Side-chain recognition of an archaeal demethylmenaquinone methyltransferase by a minibinder

A proline in a surface loop is the landmark of this site on the target, an archaeal demethylmenaquinone methyltransferase. Side chains from both helices of a 68-residue minibinder gather around it. Every structure and binding outcome described here comes from computation, and none from measurement.

Target sequence: MHKFDASRAGLLDNEERRKFLPPEDILRKIGVREDTIFADIGCGTGYFTIPAAKMAERGNVFAIDMQEDMLELLKKKISGEKNITIVSSTEDKIPLPGESVDIAFMANVLHEIDGDGTLREAHRILRHGGILVVVDWKKEKAEIGPPMEHRLSLKEAELKIKEVGLSPKDSFEIQPYHYCIVARK

Starting binder: MDLENLSKEERARRFREQLRQLQELAERFIERAEEQGDPERERQIREEFQEYFQDLAERYEEAERKSQ

Modelled complex:
């Protein structure tokens, strides 16, 4: 997983980002429930982690990142949620048991990783019948977001997901900049 | 930042924090398996976490060697 500069994590105001990437709406649409065990892979400072924890009140959210600076910033943001578990990972190893989560979630991560290690780990930690959700930037010119050469089209992302043995079942657009893929184990 | 580029003190602090996190994770998953009455699951979880503890130690030992 490419390292993400912690100072750049603060460049986008969360309020501005919510206009383009509304976390509660997305989490509800992919089926987060009050008893969901959710893995936020590449969680950053908790943009999806914190809303997921508020929705999965009787479940748990594993906030997974390889960048310790991001996890430290997340810890400072936690303000009452008791169902967030911080997990330090490497690009190819998430220290969670196999078949331990309902939803594995990767937002703005797939375009940054080299190889398939993170996807293989997402597959491994998912329970049978669980889902991988990938949210990432459309491969289109835009004024914000990663460089065009780092972007993955919907089809390219689906192929990578298939290559690790997950089955894309649905996709939808998160206008104007993103797509969301839902794949089943 | 790569581990070998951290000061010795910061590397030690980070190691202790990551070790504590792994210990807490292991305890929670083992307890859950015990509550479910699944001894094979419990055994597999213990084996997986032994590997995670070893990997953590090896990464930090290597970073210490590279920093010198």
């Amino acid at each position: 997983m490419h390292k993400f500069d912690a100072s750049r994590a603060g460049l986008l105001d969360n309020e501005e980002r919510r206009k383009f990437l509304p976390p509660e709406d997305i989490l509800r649409k992919i089926g987060v429930r009050e008893d969901t065990i959710f893995a936020d892979i590449g969680c950053g400072t908790g943009y999806f982690t914190i809303p997921a924890a508020k929705m999965a009140e009787r479940g748990n959210v594993f906030a997974i990142d390889m960048q310790e600076d991001m996890l430290e910033l997340l810890k400072k943001k936690i303000s009452g949620e008791k169902n967030i578990t911080i997990v330090s990972s490497t690009e190819d190893k998430i220290p969670l048991p196999g078949e331990s989560v309902d939803i594995a979630f990767m937002a703005n991560v797939l375009h940054e990783i080299d190889g398939d290690g993170t996807l293989r780990e997402a597959h491994r930690i998912l329970r049978h019948g669980g889902i991988l959700v990938v949210v990432d930037w459309k491969k289109e010119k835009a004024e914000i977001g990663p460089p065009m050469e780092h972007r993955l089209s919907l089809k390219e992302a689906e192929l990578k997901i298939k290559e690790v043995g997950l089955s894309p079942k649905d996709s939808f657009e998160i206008q104007p900049y993103h797509y969301c893929i839902v794949a089943r184990k | 930042m790569d581990l070998e580029n951290l000061s010795k003190e910061e590397r030690a602090r980070r190691f202790r924090e990551q070790l504590r996190q792994l210990q807490e994770l292991a305890e929670r998953f083992i307890e859950r398996a015990e509550e479910q009455g699944d001894p094979e699951r419990e055994r597999q979880i213990r084996e997986e976490f032994q590997e995670y503890f070893q990997d953590l130690a090896e990464r930090y030992e290597e970073a210490e060697r590279k920093s010198q």

The proline is target P97, surrounded by binder F29, I45, E48 and F49. The binder's first helix also crosses the target's strands at F62 and V87, while its second follows the loop from T90 to E99. Each candidate is made from and compared with the parent sequence, the best design up to that point.

1. Q18H has essentially no effect on predicted binding. Binder Q18, in the first helix, lies against target E68 and S88 and hydrogen-bonds to both. Histidine keeps both contacts but only the bond to E68, and binder L25 loses touch with target V87. Another polar side chain apparently serves about as well here. The parent sequence is unchanged.

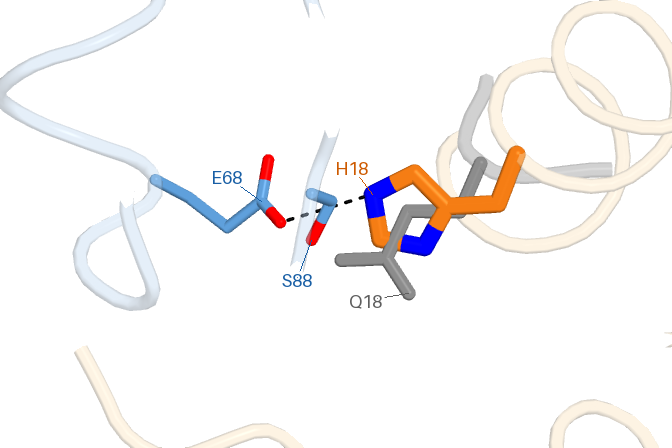
Q18H beside target E68 and S88, with the old side chain in gray, the new one in orange and target residues in blue. Here and below, any dashes link polar atoms that lie close in one sampled model; only those that persist from model to model count as bonds in the text.

2. The R59Y variant is predicted to lose much of its affinity for the target. Binder R59, late in the second helix, rests against target T90, whereas tyrosine finds no lasting partner. Contacts of binder R14 with target E68 and binder Q18 with target S88 also disappear. A rigid ring may be unable to follow the path of the flexible arginine, and R59 stays.

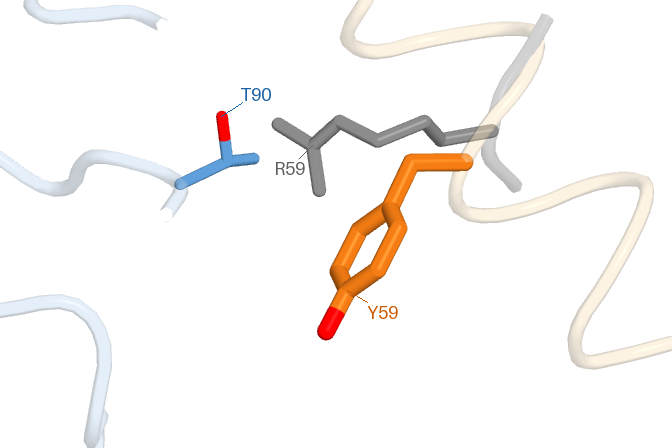
R59Y near target T90.

3. If the binder undergoes Q21Y and R28Y together, its complex with the target is expected to form about as readily as before. In the first helix, Q21 only grazes target K75, I86 and S88, while Y21 settles against K75 and I86. Binder R28 hydrogen-bonds to target N60 and T85, and Y28 instead lies against N60 and F62. Binder Y52 loses its hydrogen bond to target R124. The new packing brings no net gain, and the pair is set aside.

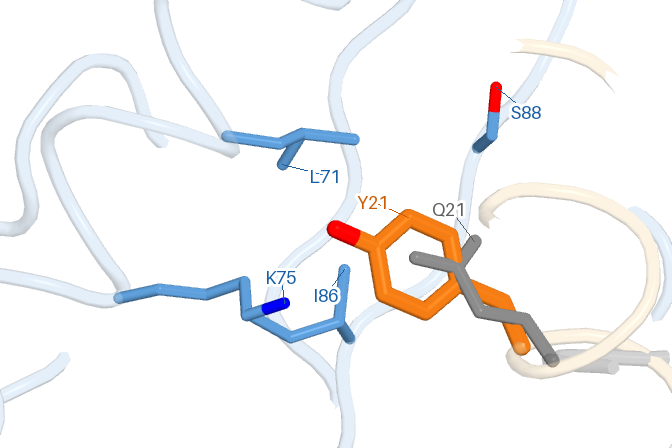
Q21Y among target L71, K75, I86 and S88.

4. It seems that R28Y, placed alone in the parent sequence, is favorable to predicted binding. The tyrosine again trades arginine's hydrogen bonds for contact with target N60 and F62, plausibly extending the nonpolar cover that binder L25 and F29 give F62. The retained binder Q21 now hydrogen-bonds to the backbone of target S88. Comparison with candidate 3 suggests that Q21Y cancels the benefit, perhaps because it precludes this bond. The R28Y variant becomes the parent sequence.

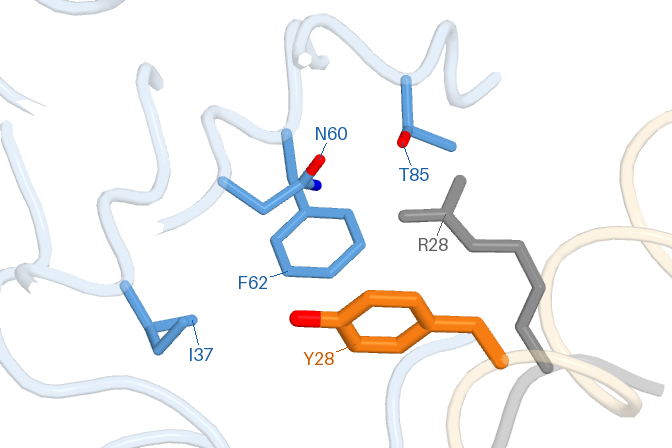
R28Y beside target I37, N60, F62 and T85.

5. Carrying M1R, the binder is probably no different in predicted affinity from the parent sequence. Neither methionine nor arginine engages the target from this terminal loop. A salt bridge between binder R14 and target D69 lapses without evident cost. The mutation is not kept.

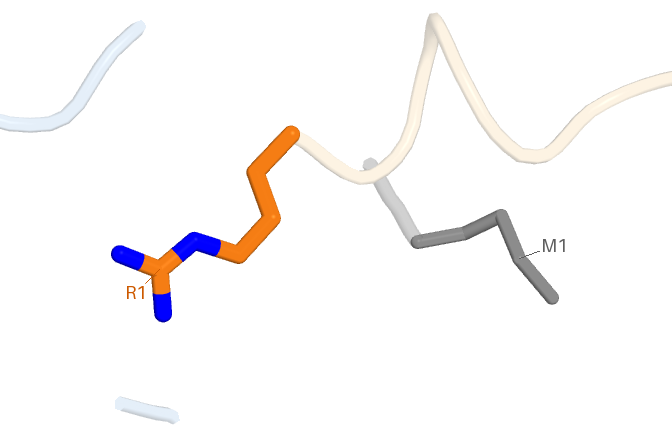
M1R, with the old binder laid onto the new pose and no target residue close enough to draw.

6. Per the model, Y52I probably impairs recognition of the target. Binder Y52, in the second helix, lies along target K93, P95 and L96 and hydrogen-bonds to the L96 backbone and to R124. Isoleucine reaches only P95. Salt bridges from binder R13 and R14 to target E72 and D69 also go, as does the contact of binder Q18 with target S88. The loss could reflect the missing ring, the missing hydroxyl or both. The parent sequence keeps Y52.

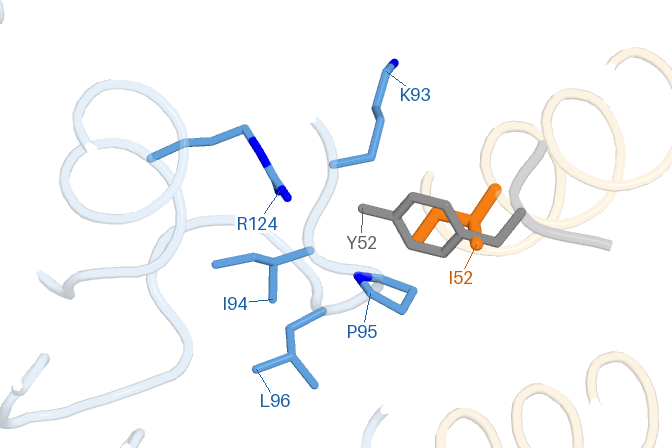
Y52I beside target K93, I94, P95, L96 and R124.

7. L22F with E48R greatly weakens predicted binding. Position 22, in the first helix, touches target P95 as either leucine or phenylalanine. Binder E48 lies against target P97, hydrogen-bonds to the G98 backbone and forms a salt bridge with R124. Arginine gives up all three interactions and brings a positive charge close to R124. Repulsion is a likely cause, although a cost from the bulkier F22 cannot be excluded. Both mutations are dropped.

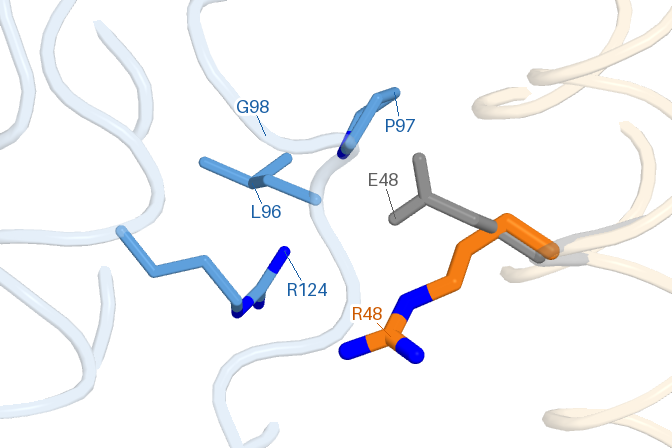
E48R near target L96, P97, G98 and R124.

8. The variant with E17A and E48D is expected to lose affinity for the target. Alanine removes the salt bridge from binder E17, in the first helix, to target K75. Aspartate keeps the charge at position 48 but, one carbon shorter, only brushes target P97 and G98 and no longer pairs with R124. The hydrogen bonds from binder Q21 and Y52 to target S88 and R124 also vanish. Either mutation could be responsible, and both glutamates remain.

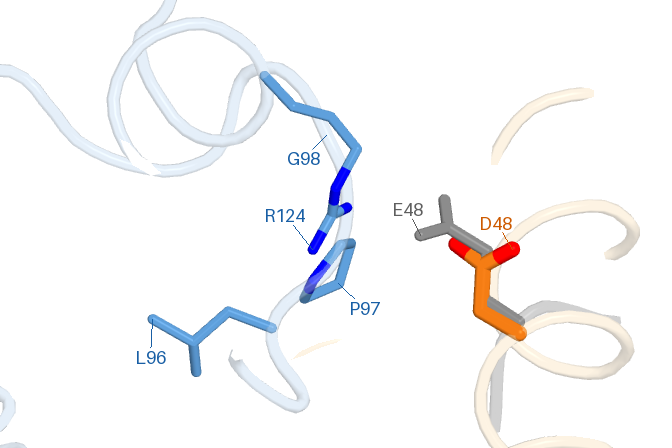
E48D near target L96, P97, G98 and R124.

9. If the binder undergoes R32K, the modelled complex forms about as readily as that of the parent sequence. Neither basic side chain holds on to the target from this position in the first helix. The salt bridges of binder R14 with target D69 and binder D55 with target K93 drop out, which suggests that they contribute little. This candidate does not replace the parent sequence.

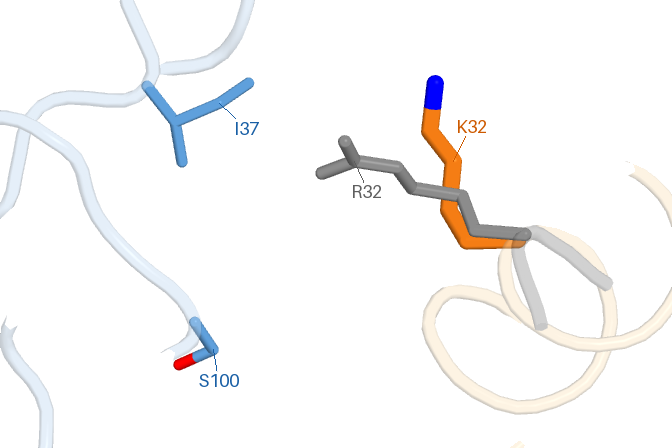
R32K in the vicinity of target I37 and S100.

10. It seems that R13I and Y28H, placed together in the parent sequence, are strongly unfavorable to predicted binding. Isoleucine abolishes the salt bridge from binder R13, in the first helix, to target E72. Histidine, smaller and more polar than tyrosine, leaves target N60 and only skims F62. Binder R14, E17 and Q18 also lose interactions with target D69, K75 and S88, respectively. The first helix appears to loosen, but the two mutations cannot be judged separately, and neither is kept.

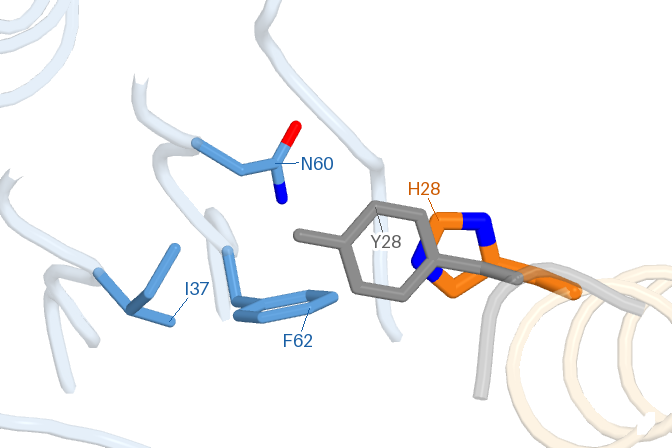
Y28H beside target I37, N60 and F62.

11. Carrying E24Q and R41S, the design is probably a weaker binder than the parent sequence, according to the model. Binder E24 has only a marginal contact with target T85, which glutamine lacks. Binder R41, in the second helix, hydrogen-bonds to the backbone of target G98 and E99, and the short serine makes neither bond. Binder I45 also leaves target P97, and binder E48 loses its salt bridge to target R124. R41S is the likelier cause, though it is not tested alone, and the pair is discarded.

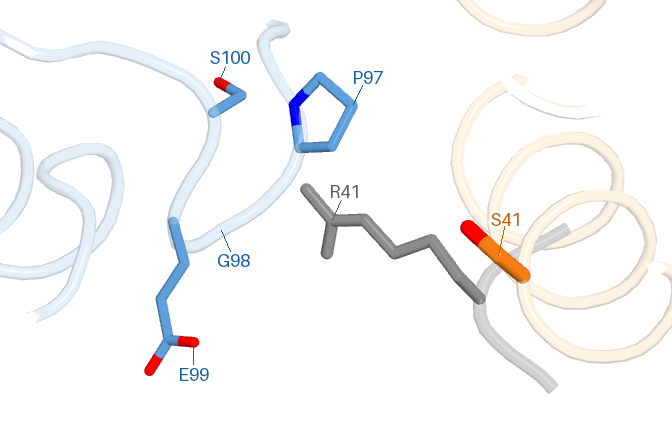
R41S beside target P97, G98, E99 and S100.

12. Per the model, R46Q probably leaves recognition of the target intact. Although it lies in the second helix next to binder I45, position 46 has no persistent contact with the target as either residue. The parent sequence stands.

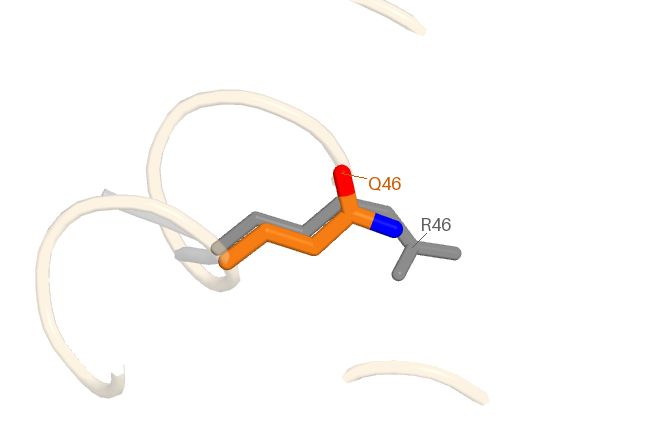
R46Q, with no target residue near enough to draw.

13. E31R makes no appreciable difference to computed binding. Neither side chain engages the target from this part of the first helix, which may explain why a charge reversal is tolerated. The mutation is not carried forward.

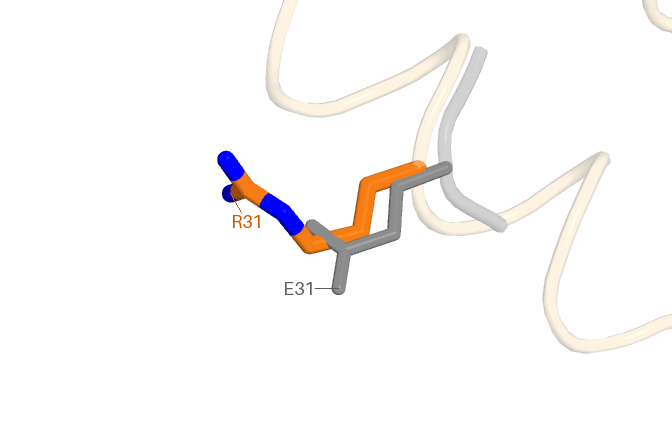
E31R, with no target residue within drawing range.

14. The variant with R32K and Y52F is predicted to gain affinity for the target. Binder K32 again has no partner, and since R32K alone is neutral in candidate 9, the gain probably comes from Y52F. Phenylalanine stays against target P95 and L96 but gives up the K93 contact and both hydrogen bonds. Salt bridges from binder R13 and D55 to target E72 and K93 also lapse, so the contacts alone do not explain the improvement. Set beside Y52I, the result suggests that the ring matters and the hydroxyl, which is costly to strip of water, is dispensable. Both mutations enter the parent sequence.

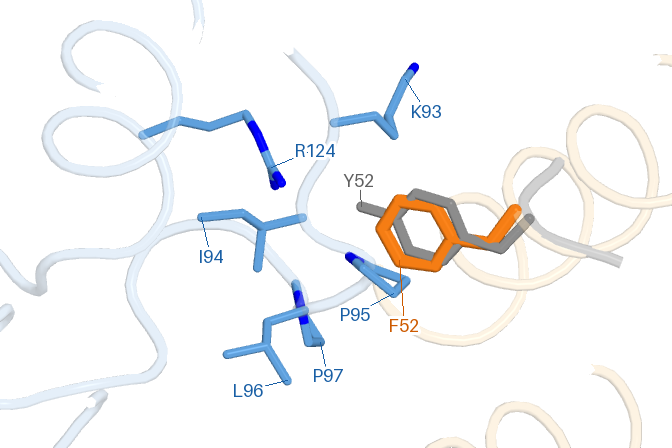
Y52F beside target K93, I94, P95, L96, P97 and R124.

15. If the binder undergoes R41F and D55E, its complex with the target is expected to form less readily. Phenylalanine cannot donate arginine's hydrogen bonds to the backbone of target G98 and E99, and it makes no contact in their place. In the same helix, E55 forms a salt bridge with target K93, which D55 scarcely reaches. As in candidate 11, the decline accompanies removal of R41, suggesting that its bonds outweigh the new bridge, although neither mutation is isolated. The pair is not adopted.

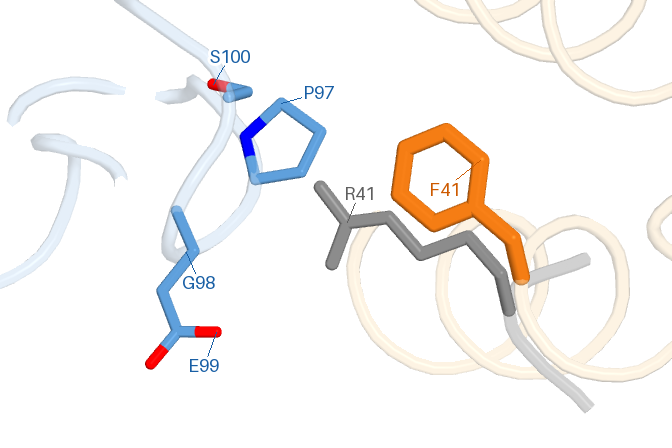
R41F beside target P97, G98, E99 and S100.

The best design overall is candidate 14, which carries R28Y, R32K and Y52F. It is predicted to bind better than the starting binder, and its interface is modelled with confidence.

Final binder: MDLENLSKEERARRFREQLRQLQELAEYFIEKAEEQGDPERERQIREEFQEFFQDLAERYEEAERKSQ

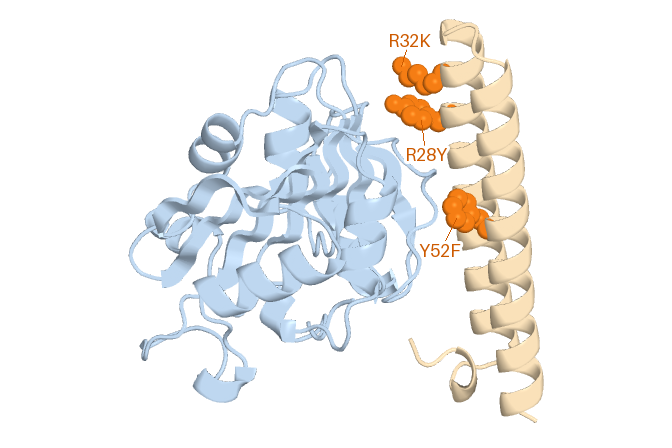
The whole final complex, with the target in pale blue, the binder in pale orange and side chains that differ from the start as orange spheres.

For this target, the predictions favor a nonpolar center covering F62, P95, L96 and P97. Binder L22, L25, F29, I45 and F49 supply much of it, although none is varied alone. At its edges, the preferred side chains are aromatic: tyrosine at binder position 28 against target F62, and phenylalanine at 52 against target P95 and L96.

Around this center, the predictions favor polar side chains with sufficient reach. Binder R41 meets the backbone of target G98 and E99, and binder E48 and E17 pair with target R124 and K75, though the evidence for all three comes from double mutations. Binder Q21 bonds to target S88, and binder R59 rests against target T90. Position 18 accepts glutamine or histidine, while positions 1, 31, 32 and 46 tolerate the mutations tried. The changes to avoid are tyrosine at 59, isoleucine at 52 and, less certainly, tyrosine at 21, histidine at 28, removal of R41, and a shorter or positively charged side chain at 48.